Side-chain changes in a minibinder against a DUF4252 domain-containing protein

The target was a DUF4252 domain-containing protein from a Saprospiraceae bacterium.

Target sequence: MKPIATILIFFLFISSSFSQSLSPDKFINKIKKEDSAFAFTVPGWLIRAASGFATRDLEDKERRIVQELTSHIKKLRFVVAETLPDNFDETFSSLKFYMSKNNYESLIQVRDEGNNVNLWAKFDDDIIKRLVISVIGEEESVVLNIKSNLNMAVLERMEFFKEWKDMP

Starting binder sequence: MKKFASFISTFLNRLGQFYREIKKSDSKEEREKILKKYSDKIDEEADKFDDDDFKILKRLFKILMLAIVIEADMEEEQ

A model of the two together, with the target as the first chain:
Amino acid sequence: MKPIATILIFFLFISSSFSQSLSPDKFINKIKKEDSAFAFTVPGWLIRAASGFATRDLEDKERRIVQELTSHIKKLRFVVAETLPDNFDETFSSLKFYMSKNNYESLIQVRDEGNNVNLWAKFDDDIIKRLVISVIGEEESVVLNIKSNLNMAVLERMEFFKEWKDMP
Amino acid sequence: MKKFASFISTFLNRLGQFYREIKKSDSKEEREKILKKYSDKIDEEADKFDDDDFKILKRLFKILMLAIVIEADMEEEQ
């Protein structure tokens, strides 16, 4: 068999090993088809309005941080479900593949008391453009997809997020 | 990271429960009661997360819950 034919067979084998790609919005769409599922979208203007009401009792420092964070959220979408699709392991692998191919950073991947917690962020320089959080549990799962224009410097004002500065 | 993951799983699970109750609600008054109930639950559960950063994160969840109630109230009027 010629070397060129061997290389082509190898490419075909490698191609067949890749999982299908599934964006966060399509991932939520699959979960929301479950009978137990509820999905909701919150526009950014509503988050800002709620922030104005819900921060009036905060001290100045906390209020400024919260209002800065909420002012840069463009849209928030979530789904909650008690059941998952039959092929969920495949579906979740397709999401992870999408994330790896679309410049998402995996910032958190932790198993906590039966919950599989994942957090991905998509960056454009120092700006978070997307934040995707999944909590996959035995009885309930929640997925959050946040569209934003949030500078990392705002998160770094929080002690908790300072260590993310060192990850990239 | 483990404390953040524990906080997130706790409060996203509460958000899911909250939204299910909002979806079943029939009035603005009922949704205000549900909001207070879950705001109180979040305050109680946040006590074990005593870092100042969790005060900020807790407030973000309360803001999201309020936004959900406002949206549900607007949908009812349509």
């Amino acid at each position: 068999m010629k070397p060129i034919a061997t290389i082509l067979i190898f490419f075909l084998f490698i191609s067949s090993s890749f999982s299908q790609s599934l964006s966060p919005d399509k991932f939520i769409n699959k979960i929301k088809k479950e009978d137990s599922a509820f999905a909701f979208t919150v526009p950014g203007w509503l988050i800002r309005a709620a922030s104005g009401f819900a921060t009036r009792d905060l001290e100045d420092k906390e209020r400024r941080i919260v209002q800065e964070l909420t002012s840069h959220i463009k849209k928030l979408r979530f789904v909650v479900a008690e059941t998952l699709p039959d092929n969920f392991d495949e579906t979740f692998s397709s999401l992870k593949f999408y994330m790896s191919k679309n410049n998402y950073e995996s910032l958190i991947q932790v198993r906590d008391e039966g919950n599989n917690v994942n957090l991905w962020a998509k960056f454009d320089d120092d700006i978070i453009k997307r934040l995707v959080i999944s909590v996959i549990g035995e009885e309930e799962s929640v997925v959050l997809n946040i569209k934003s224009n949030l500078n990392m410097a705002v998160l770094e004002r929080m002690e908790f997020f300072k260590e993310w500065k060192d990850m990239p | 990271m483990k404390k953040f993951a524990s906080f997130i799983s706790t409060f996203l699970n509460r958000l899911g429960q909250f939204y299910r109750e909002i979806k079943k609600s029939d009035s603005k008054e009922e949704r205000e009661k549900i909001l207070k109930k879950y705001s109180d639950k979040i305050d109680e559960e946040a006590d074990k997360f005593d870092d100042d950063d969790f005060k900020i994160l807790k407030r973000l969840f309360k803001i999201l819950m309020l936004a959900i109630v406002i949206e549900a109230d607007m949908e009812e009027e349509q």

All structures and all shifts in binding were computed predictions, not measurements.

1. Leu12→Arg/Lys23→Arg/Ile68→Val/Glu71→Gln gave a better predicted binder than the starting design and replaced it as the reference, the design on which further changes were made. Leu12 had rested on target Ile133, Val135 and Val142. Arg12 kept both valines and added hydrogen bonds to target Asn115 and the Glu140 backbone, suggesting a site suited to an aliphatic stem with a polar tip. Arg23 stayed on target Phe38, Val68 gained target Phe78, and Gln71 bonded to the target Thr41 backbone, so no single change could be credited.

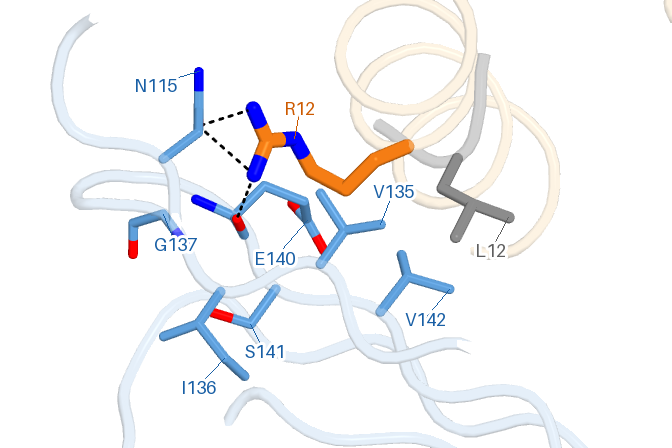
Leu12→Arg near target Asn115, Val135 and Glu140, with the old side chain gray, the new one orange and target residues blue. Here and below, any dashes link polar atoms that lie close in one sampled model; the text counts only contacts that most of the models share.

2. Ile8→Val/Asp53→Asn/Phe54→Ile/Ala67→Pro sharply decreased predicted affinity. Asp53 had hydrogen-bonded to the backbone of target Glu159 and Phe160; Asn53 made neither bond, and Ile54 lost the contact with Phe160. Pro67 touched more of the target than alanine had, but may have strained binder helix 3.

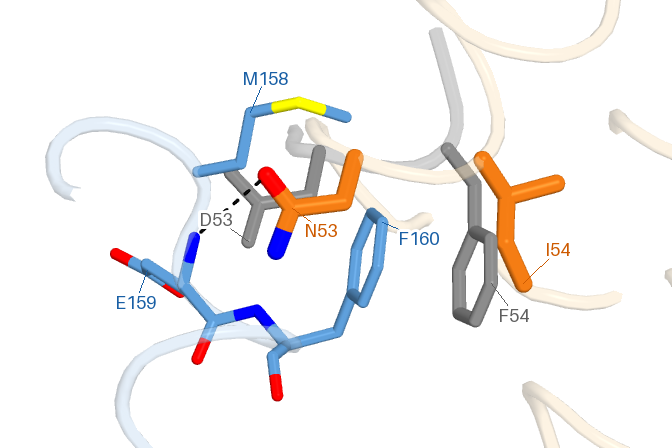
Asp53→Asn/Phe54→Ile beside target Met158, Glu159 and Phe160.

3. Leu15→Phe/Ile56→Asn/Leu66→Trp/Val68→Ser was predicted to bind much worse. Asn56 gave up isoleucine's contacts with target Ile65, Val66 and Met158, and Ser68 lost target Phe78. Placing polar groups at these hydrophobic sites was a likely cost. Phe15 kept leucine's partners, while Trp66 extended to target Phe53 and Ala54.

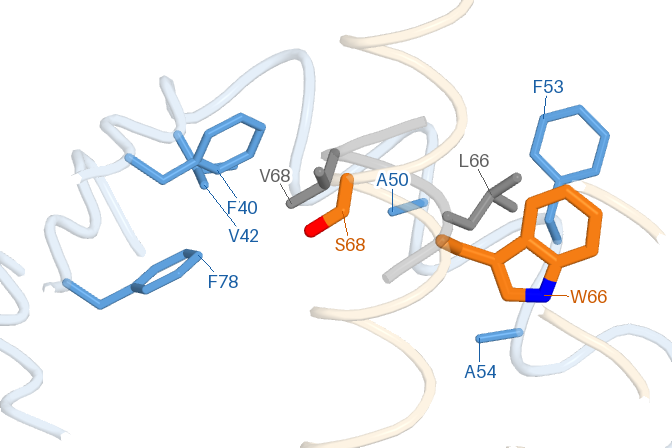
Leu66→Trp/Val68→Ser with target Phe40, Ala50, Phe53 and Phe78.

4. Leu15→Ile/Arg20→His/Ile63→Val/Ala67→Phe was a far poorer predicted binder. The mutant could not be placed reliably, leaving its contacts unknown. In the reference, Arg20 formed a salt bridge with target Glu140 and a hydrogen bond to the target Ser36 backbone, which a shorter, mostly neutral histidine would probably not reproduce.

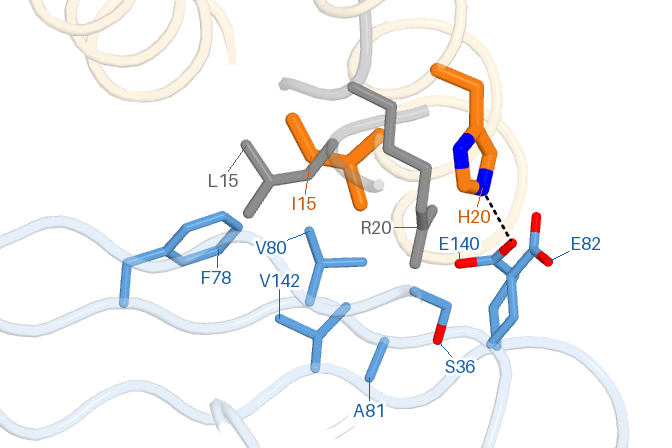
Arg20→His/Leu15→Ile with target Ser36, Phe78, Val80 and Glu140.

5. With Ala5→Phe/Leu57→Ala/Ile63→Leu/Ala67→Arg, predicted affinity decreased greatly, and no dependable binding mode emerged. Ala5 had sat against target Val110 and Val117, and Ala67 against target Leu46, where bulky replacements may not have fitted. Ala57 also lacked most of the side chain that had met target Met158 and Phe160.

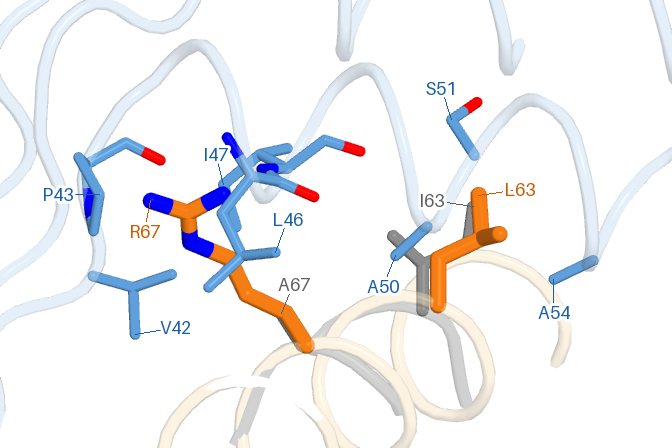
Ile63→Leu/Ala67→Arg, overlaid on the reference pose, near target Leu46, Ile47 and Ala50.

6. The Ile8→Glu/Ser9→Met/Leu57→Met/Leu64→Met mutant was predicted to bind far worse. Its position on the target was uncertain, so only the old contacts offered clues. Glu8 introduced a charge where isoleucine had touched target Val135, and flexible methionines may have fitted target Met158, Phe160 and Leu76 less well than the leucines.

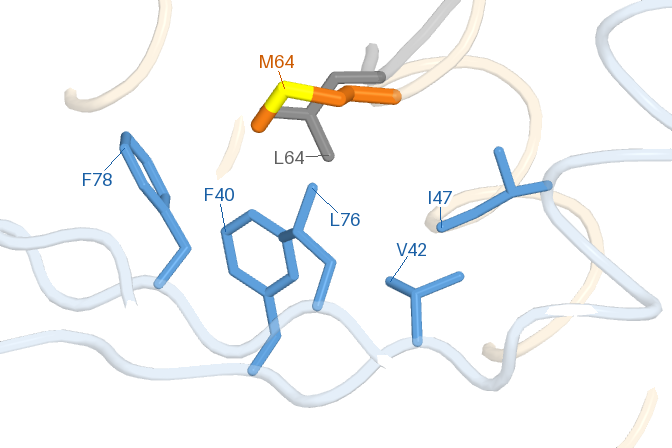
Leu64→Met among target Ile47, Leu76 and Phe78.

7. Arg20→Gln/Leu64→Gly/Ala67→Tyr/Met74→Arg produced a much poorer predicted binder, with no trustworthy model of the complex. Gly64 removed the side chain that had met target Leu76 and may have loosened the binder helix, while Tyr67 plausibly crowded target Leu46. Neutral Gln20 could not retain the salt bridge to target Glu140.

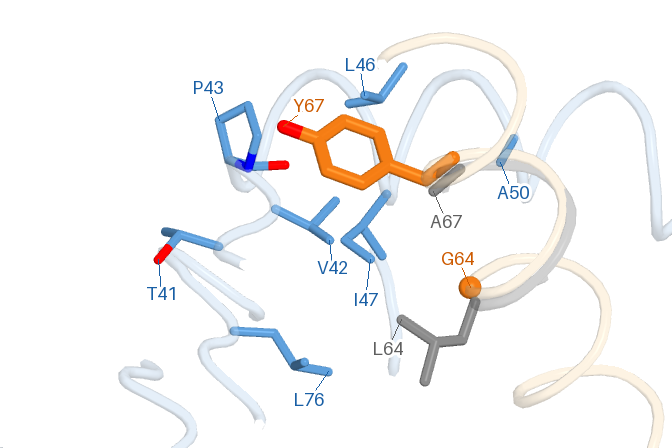
Ala67→Tyr/Leu64→Gly, superimposed on the reference pose, near target Val42, Leu46 and Leu76.

8. For Met1→Ala/Asp53→Gln/Phe54→Ile/Arg59→Lys, predicted affinity decreased. Lys59, although still positive, lost arginine's salt bridge to target Asp57 and its hydrogen bond to the target Ala54 backbone, suggesting that charge alone was insufficient. Gln53 kept the backbone bond to target Phe160 but not to Glu159. Ile54 lost Phe160, and Ala1 no longer reached target Ile108 or Trp164.

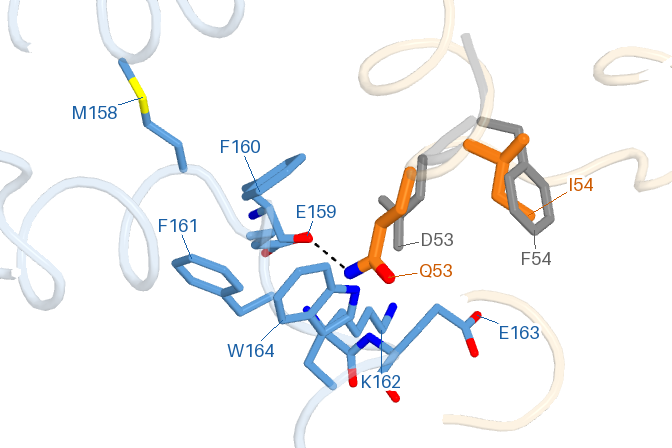
Asp53→Gln/Phe54→Ile beside target Glu159, Phe160 and Glu163.

9. Arg12→Tyr/Gly16→Met/Ala67→Leu/Val68→Met was predicted to bind much worse. Contacts at the changed sites did not explain this: Tyr12 hydrogen-bonded to target Glu140, though no longer to Asn115, and Met16 and Leu67 gained contacts. The added bulk may have shifted the binder, since its Tyr19 lost target Phe40 and Phe78.

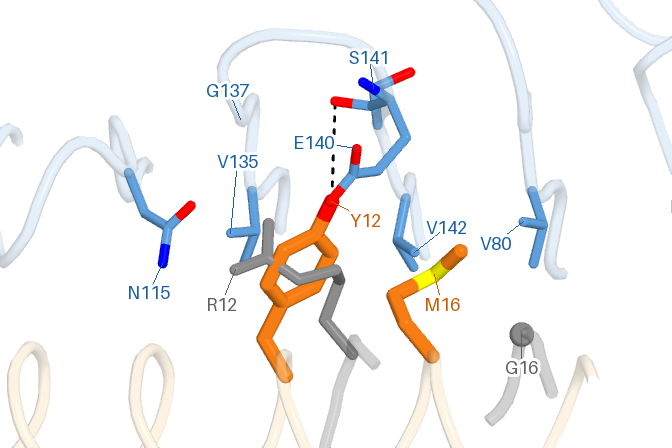
Arg12→Tyr/Gly16→Met with target Val80, Asn115 and Glu140.

10. Arg12→Leu/Phe54→Ile/Leu60→Ile/Met74→Leu was a poorer predicted binder than the reference. Leu12 returned to its original hydrophobic partners, without the hydrogen bonds to target Asn115 and Glu140, consistent with a benefit from arginine. However, Ile54 also lost target Phe160 and Leu74 only grazed target Trp45. Ile60 retained target Leu69.

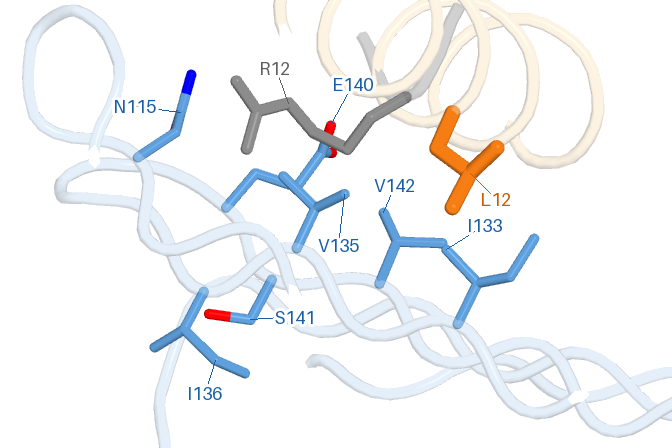
Arg12→Leu near target Asn115, Ile133, Val135 and Val142.

11. Gly16→Met/Leu57→Trp/Leu64→Trp/Met74→Gln led to a large decrease in predicted affinity. Both tryptophans kept the leucines' partners, but Gln74 scarcely reached target Trp45. Met16 lay against target Val80, Glu82 and Glu140 and may have disturbed its neighbors, as binder Arg12 and Arg20 lost their bonds to the target backbone at Glu140 and Ser36, respectively.

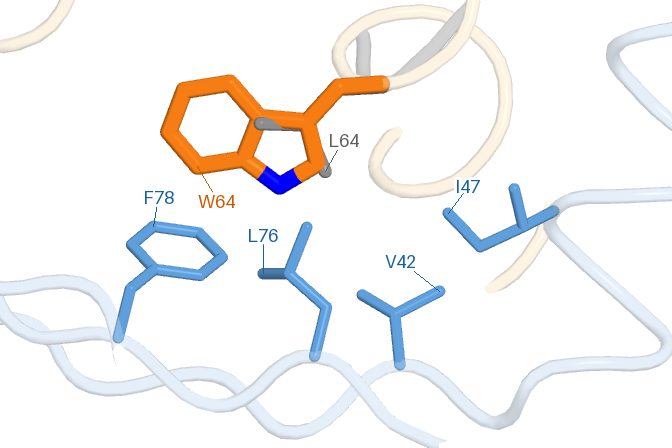
Leu64→Trp with target Ile47, Leu76 and Phe78.

12. The Asp53→Asn/Leu64→Glu/Ala67→Leu/Gln71→Lys mutant was predicted to bind far worse and had no well-defined placement. Leu64 had faced hydrophobic target Leu76, so burying a carboxylate there was probably costly. Asn53 may again have forfeited the backbone bonds to target Glu159 and Phe160, as in mutant 2.

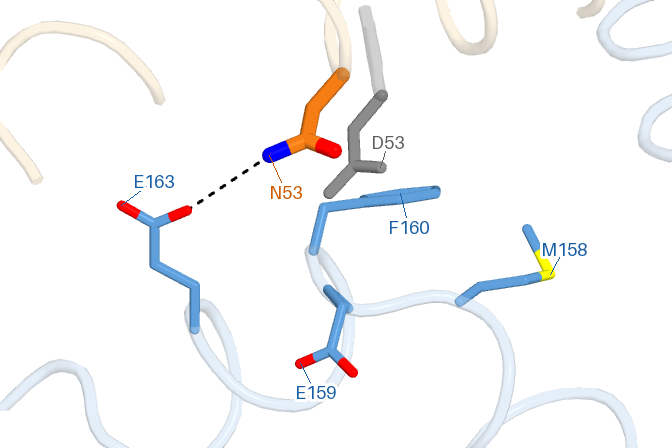
Asp53→Asn near target Met158, Glu159 and Phe160.

13. Ser9→Arg/Arg12→Pro/Leu15→Ala/Leu60→Val yielded a much poorer predicted binder, despite a new salt bridge from Arg9 to target Asp112. Pro12 lost arginine's hydrogen bonds and probably distorted binder helix 1. The shortened Ala15 no longer reached target Phe78 or Val80, and Val60 exchanged target Leu69 for Thr70.

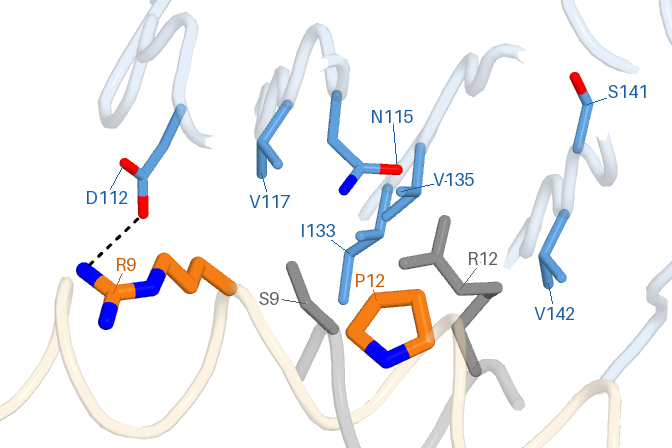
Arg12→Pro/Ser9→Arg with target Asp112, Asn115 and Val135.

14. With Asn13→Arg/Arg23→Lys/Arg59→Glu/Val68→Ile, predicted affinity decreased. Binder positions 13, 23 and 68 kept their contacts, making the charge reversal the likeliest cause. Glu59 touched only target Leu58, having lost the salt bridge to Asp57, the backbone bond to Ala54 and the contact with Val66.

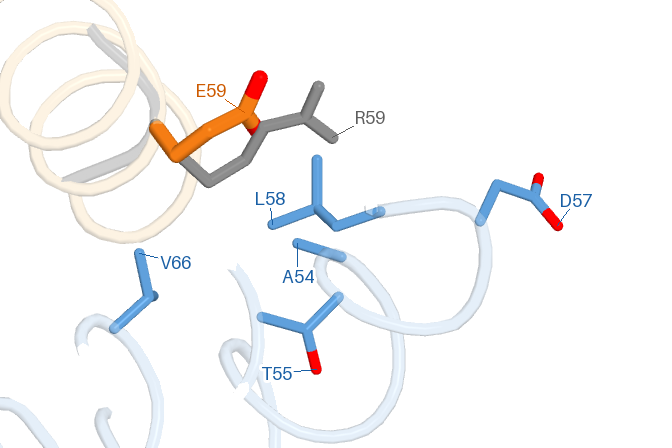
Arg59→Glu beside target Ala54, Asp57 and Leu58.

15. Arg12→Trp/Tyr19→Ile/Asp53→Tyr/Leu57→Val was predicted to bind much worse. Trp12 and Tyr53 found hydrophobic partners but made none of the previous hydrogen bonds. Ile19 lost target Phe38 and Phe40, and Val57 fell short of target Met158 and Phe160. The new aromatic surface apparently did not offset these losses.

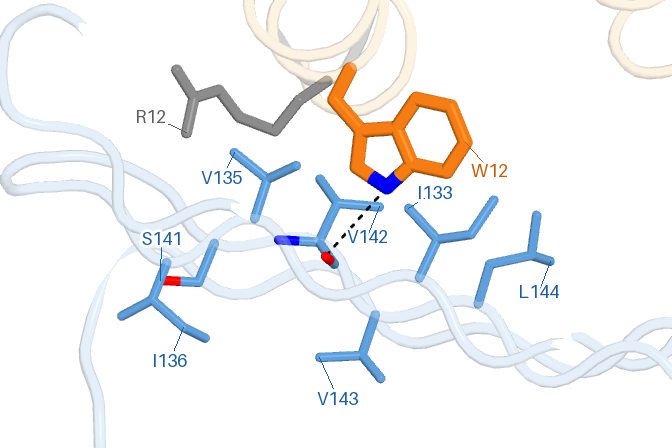
Arg12→Trp against target Ile133, Val135, Val142 and Leu144.

16. Leu15→Phe/Asp52→Ser/Lys62→Gln/Ile70→Ala increased predicted affinity, and this mutant became the reference. Phe15 kept target Phe78 and Val80 and additionally reached Val142. Ser52 hydrogen-bonded to target Glu62, which may have repelled the former aspartate. Gln62 stayed off the interface, and Ala70 still touched target Leu46. No change was isolated, although the result suggested that Phe15 had not been the main liability in mutant 3.

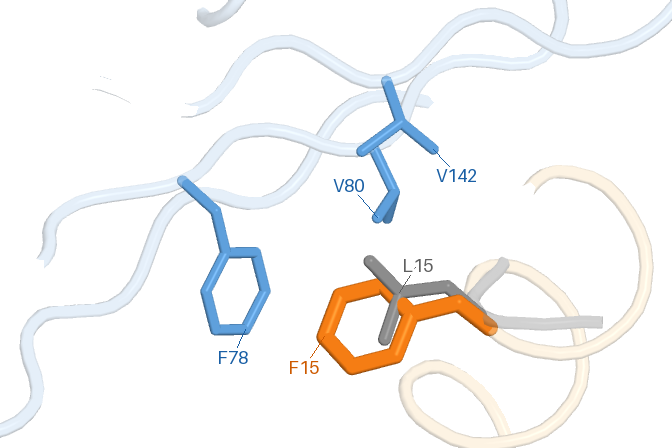
Leu15→Phe with target Phe78, Val80 and Val142.

17. Arg12→Tyr/Ser52→Glu/Leu57→Ala/Glu75→Pro was a far poorer predicted binder than the new reference. Glu52 replaced the hydrogen bond to target Glu62 with a nearby like charge, presumably repulsive. Tyr12 made only hydrophobic contacts, Ala57 lost target Met158 and Phe160, and Pro75 lost target Phe40.

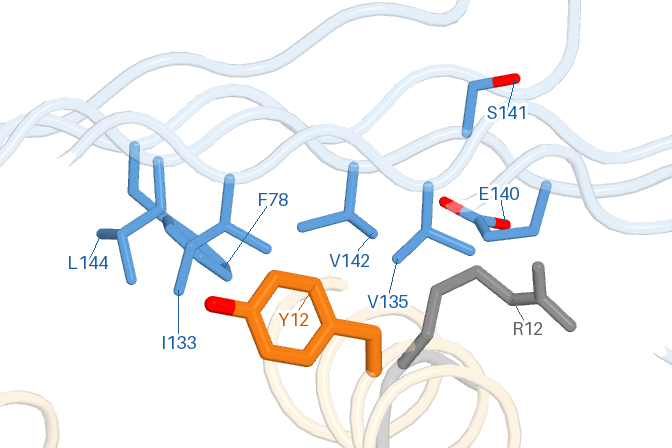
Arg12→Tyr near target Ile133, Val135, Val142 and Leu144.

18. For Phe15→Pro/Leu60→Glu/Leu64→Ile/Met74→Glu, predicted affinity decreased steeply. Pro15 lost target Phe78 and Val80 and may have bent binder helix 1. Glu60 set a charge against hydrophobic target Val66 and Leu69, probably at a desolvation cost. Glu74 only brushed target Trp45, whereas Ile64 retained target Leu76.

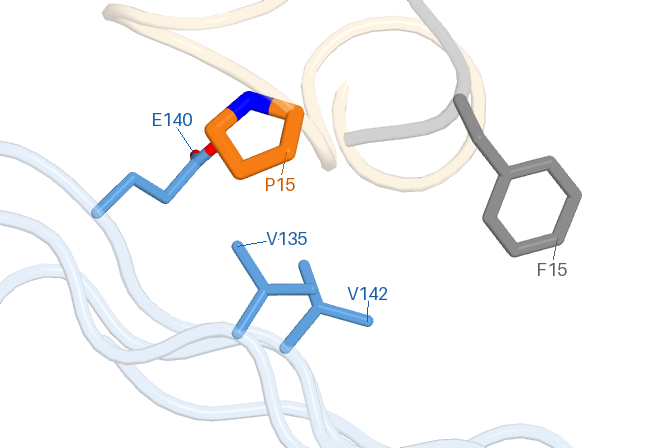
Phe15→Pro, with the reference overlaid on the mutant pose, near target Val135, Glu140 and Val142.

Mutant 16 was the best design overall and was predicted to bind far better than the starting binder, with a confidently modelled interface. It carried Leu12→Arg/Lys23→Arg/Ile68→Val/Glu71→Gln together with Leu15→Phe/Asp52→Ser/Lys62→Gln/Ile70→Ala.

Final binder sequence: MKKFASFISTFRNRFGQFYREIRKSDSKEEREKILKKYSDKIDEEADKFDDSDFKILKRLFQILMLAVVAQADMEEEQ

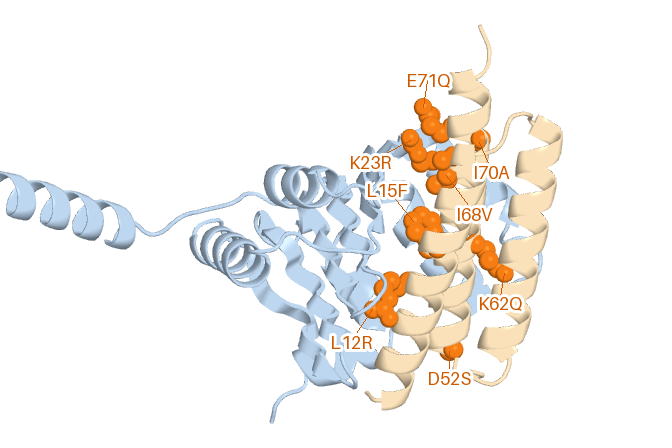
The final complex, with the target pale blue, the binder pale orange and side chains that differ from the start as orange spheres.

Because changes were always combined, the preferences at individual positions remained inferences. On binder helix 1, the predictions favored aromatic side chains over the target's strands: Phe15 on target Phe78, Val80 and Val142, and Tyr19 on target Phe38, Phe40 and Phe78. Long, positive hydrogen-bond donors flanked them, with Arg12 engaging target Asn115 and Glu140, and Arg20 engaging target Ser36 and Glu140.

On binder helix 3, the predictions favored medium-sized aliphatic residues at Ile56, Leu57, Leu60, Ile63 and Leu64, a hydrophobic Val68, and a small Ala67 against target Leu46 and Ile47. The preferred polar contacts were specific: neutral Ser52 with target Glu62, the Asp53 carboxylate with the backbone of target Glu159 and Phe160, and Arg59 with target Asp57 and Ala54. The predictions disfavored mutants with prolines in the binder helices, polar or truncated residues in the central hydrophobic face, anything larger than alanine at binder position 67, or acidic side chains facing target Asp57 and Glu62.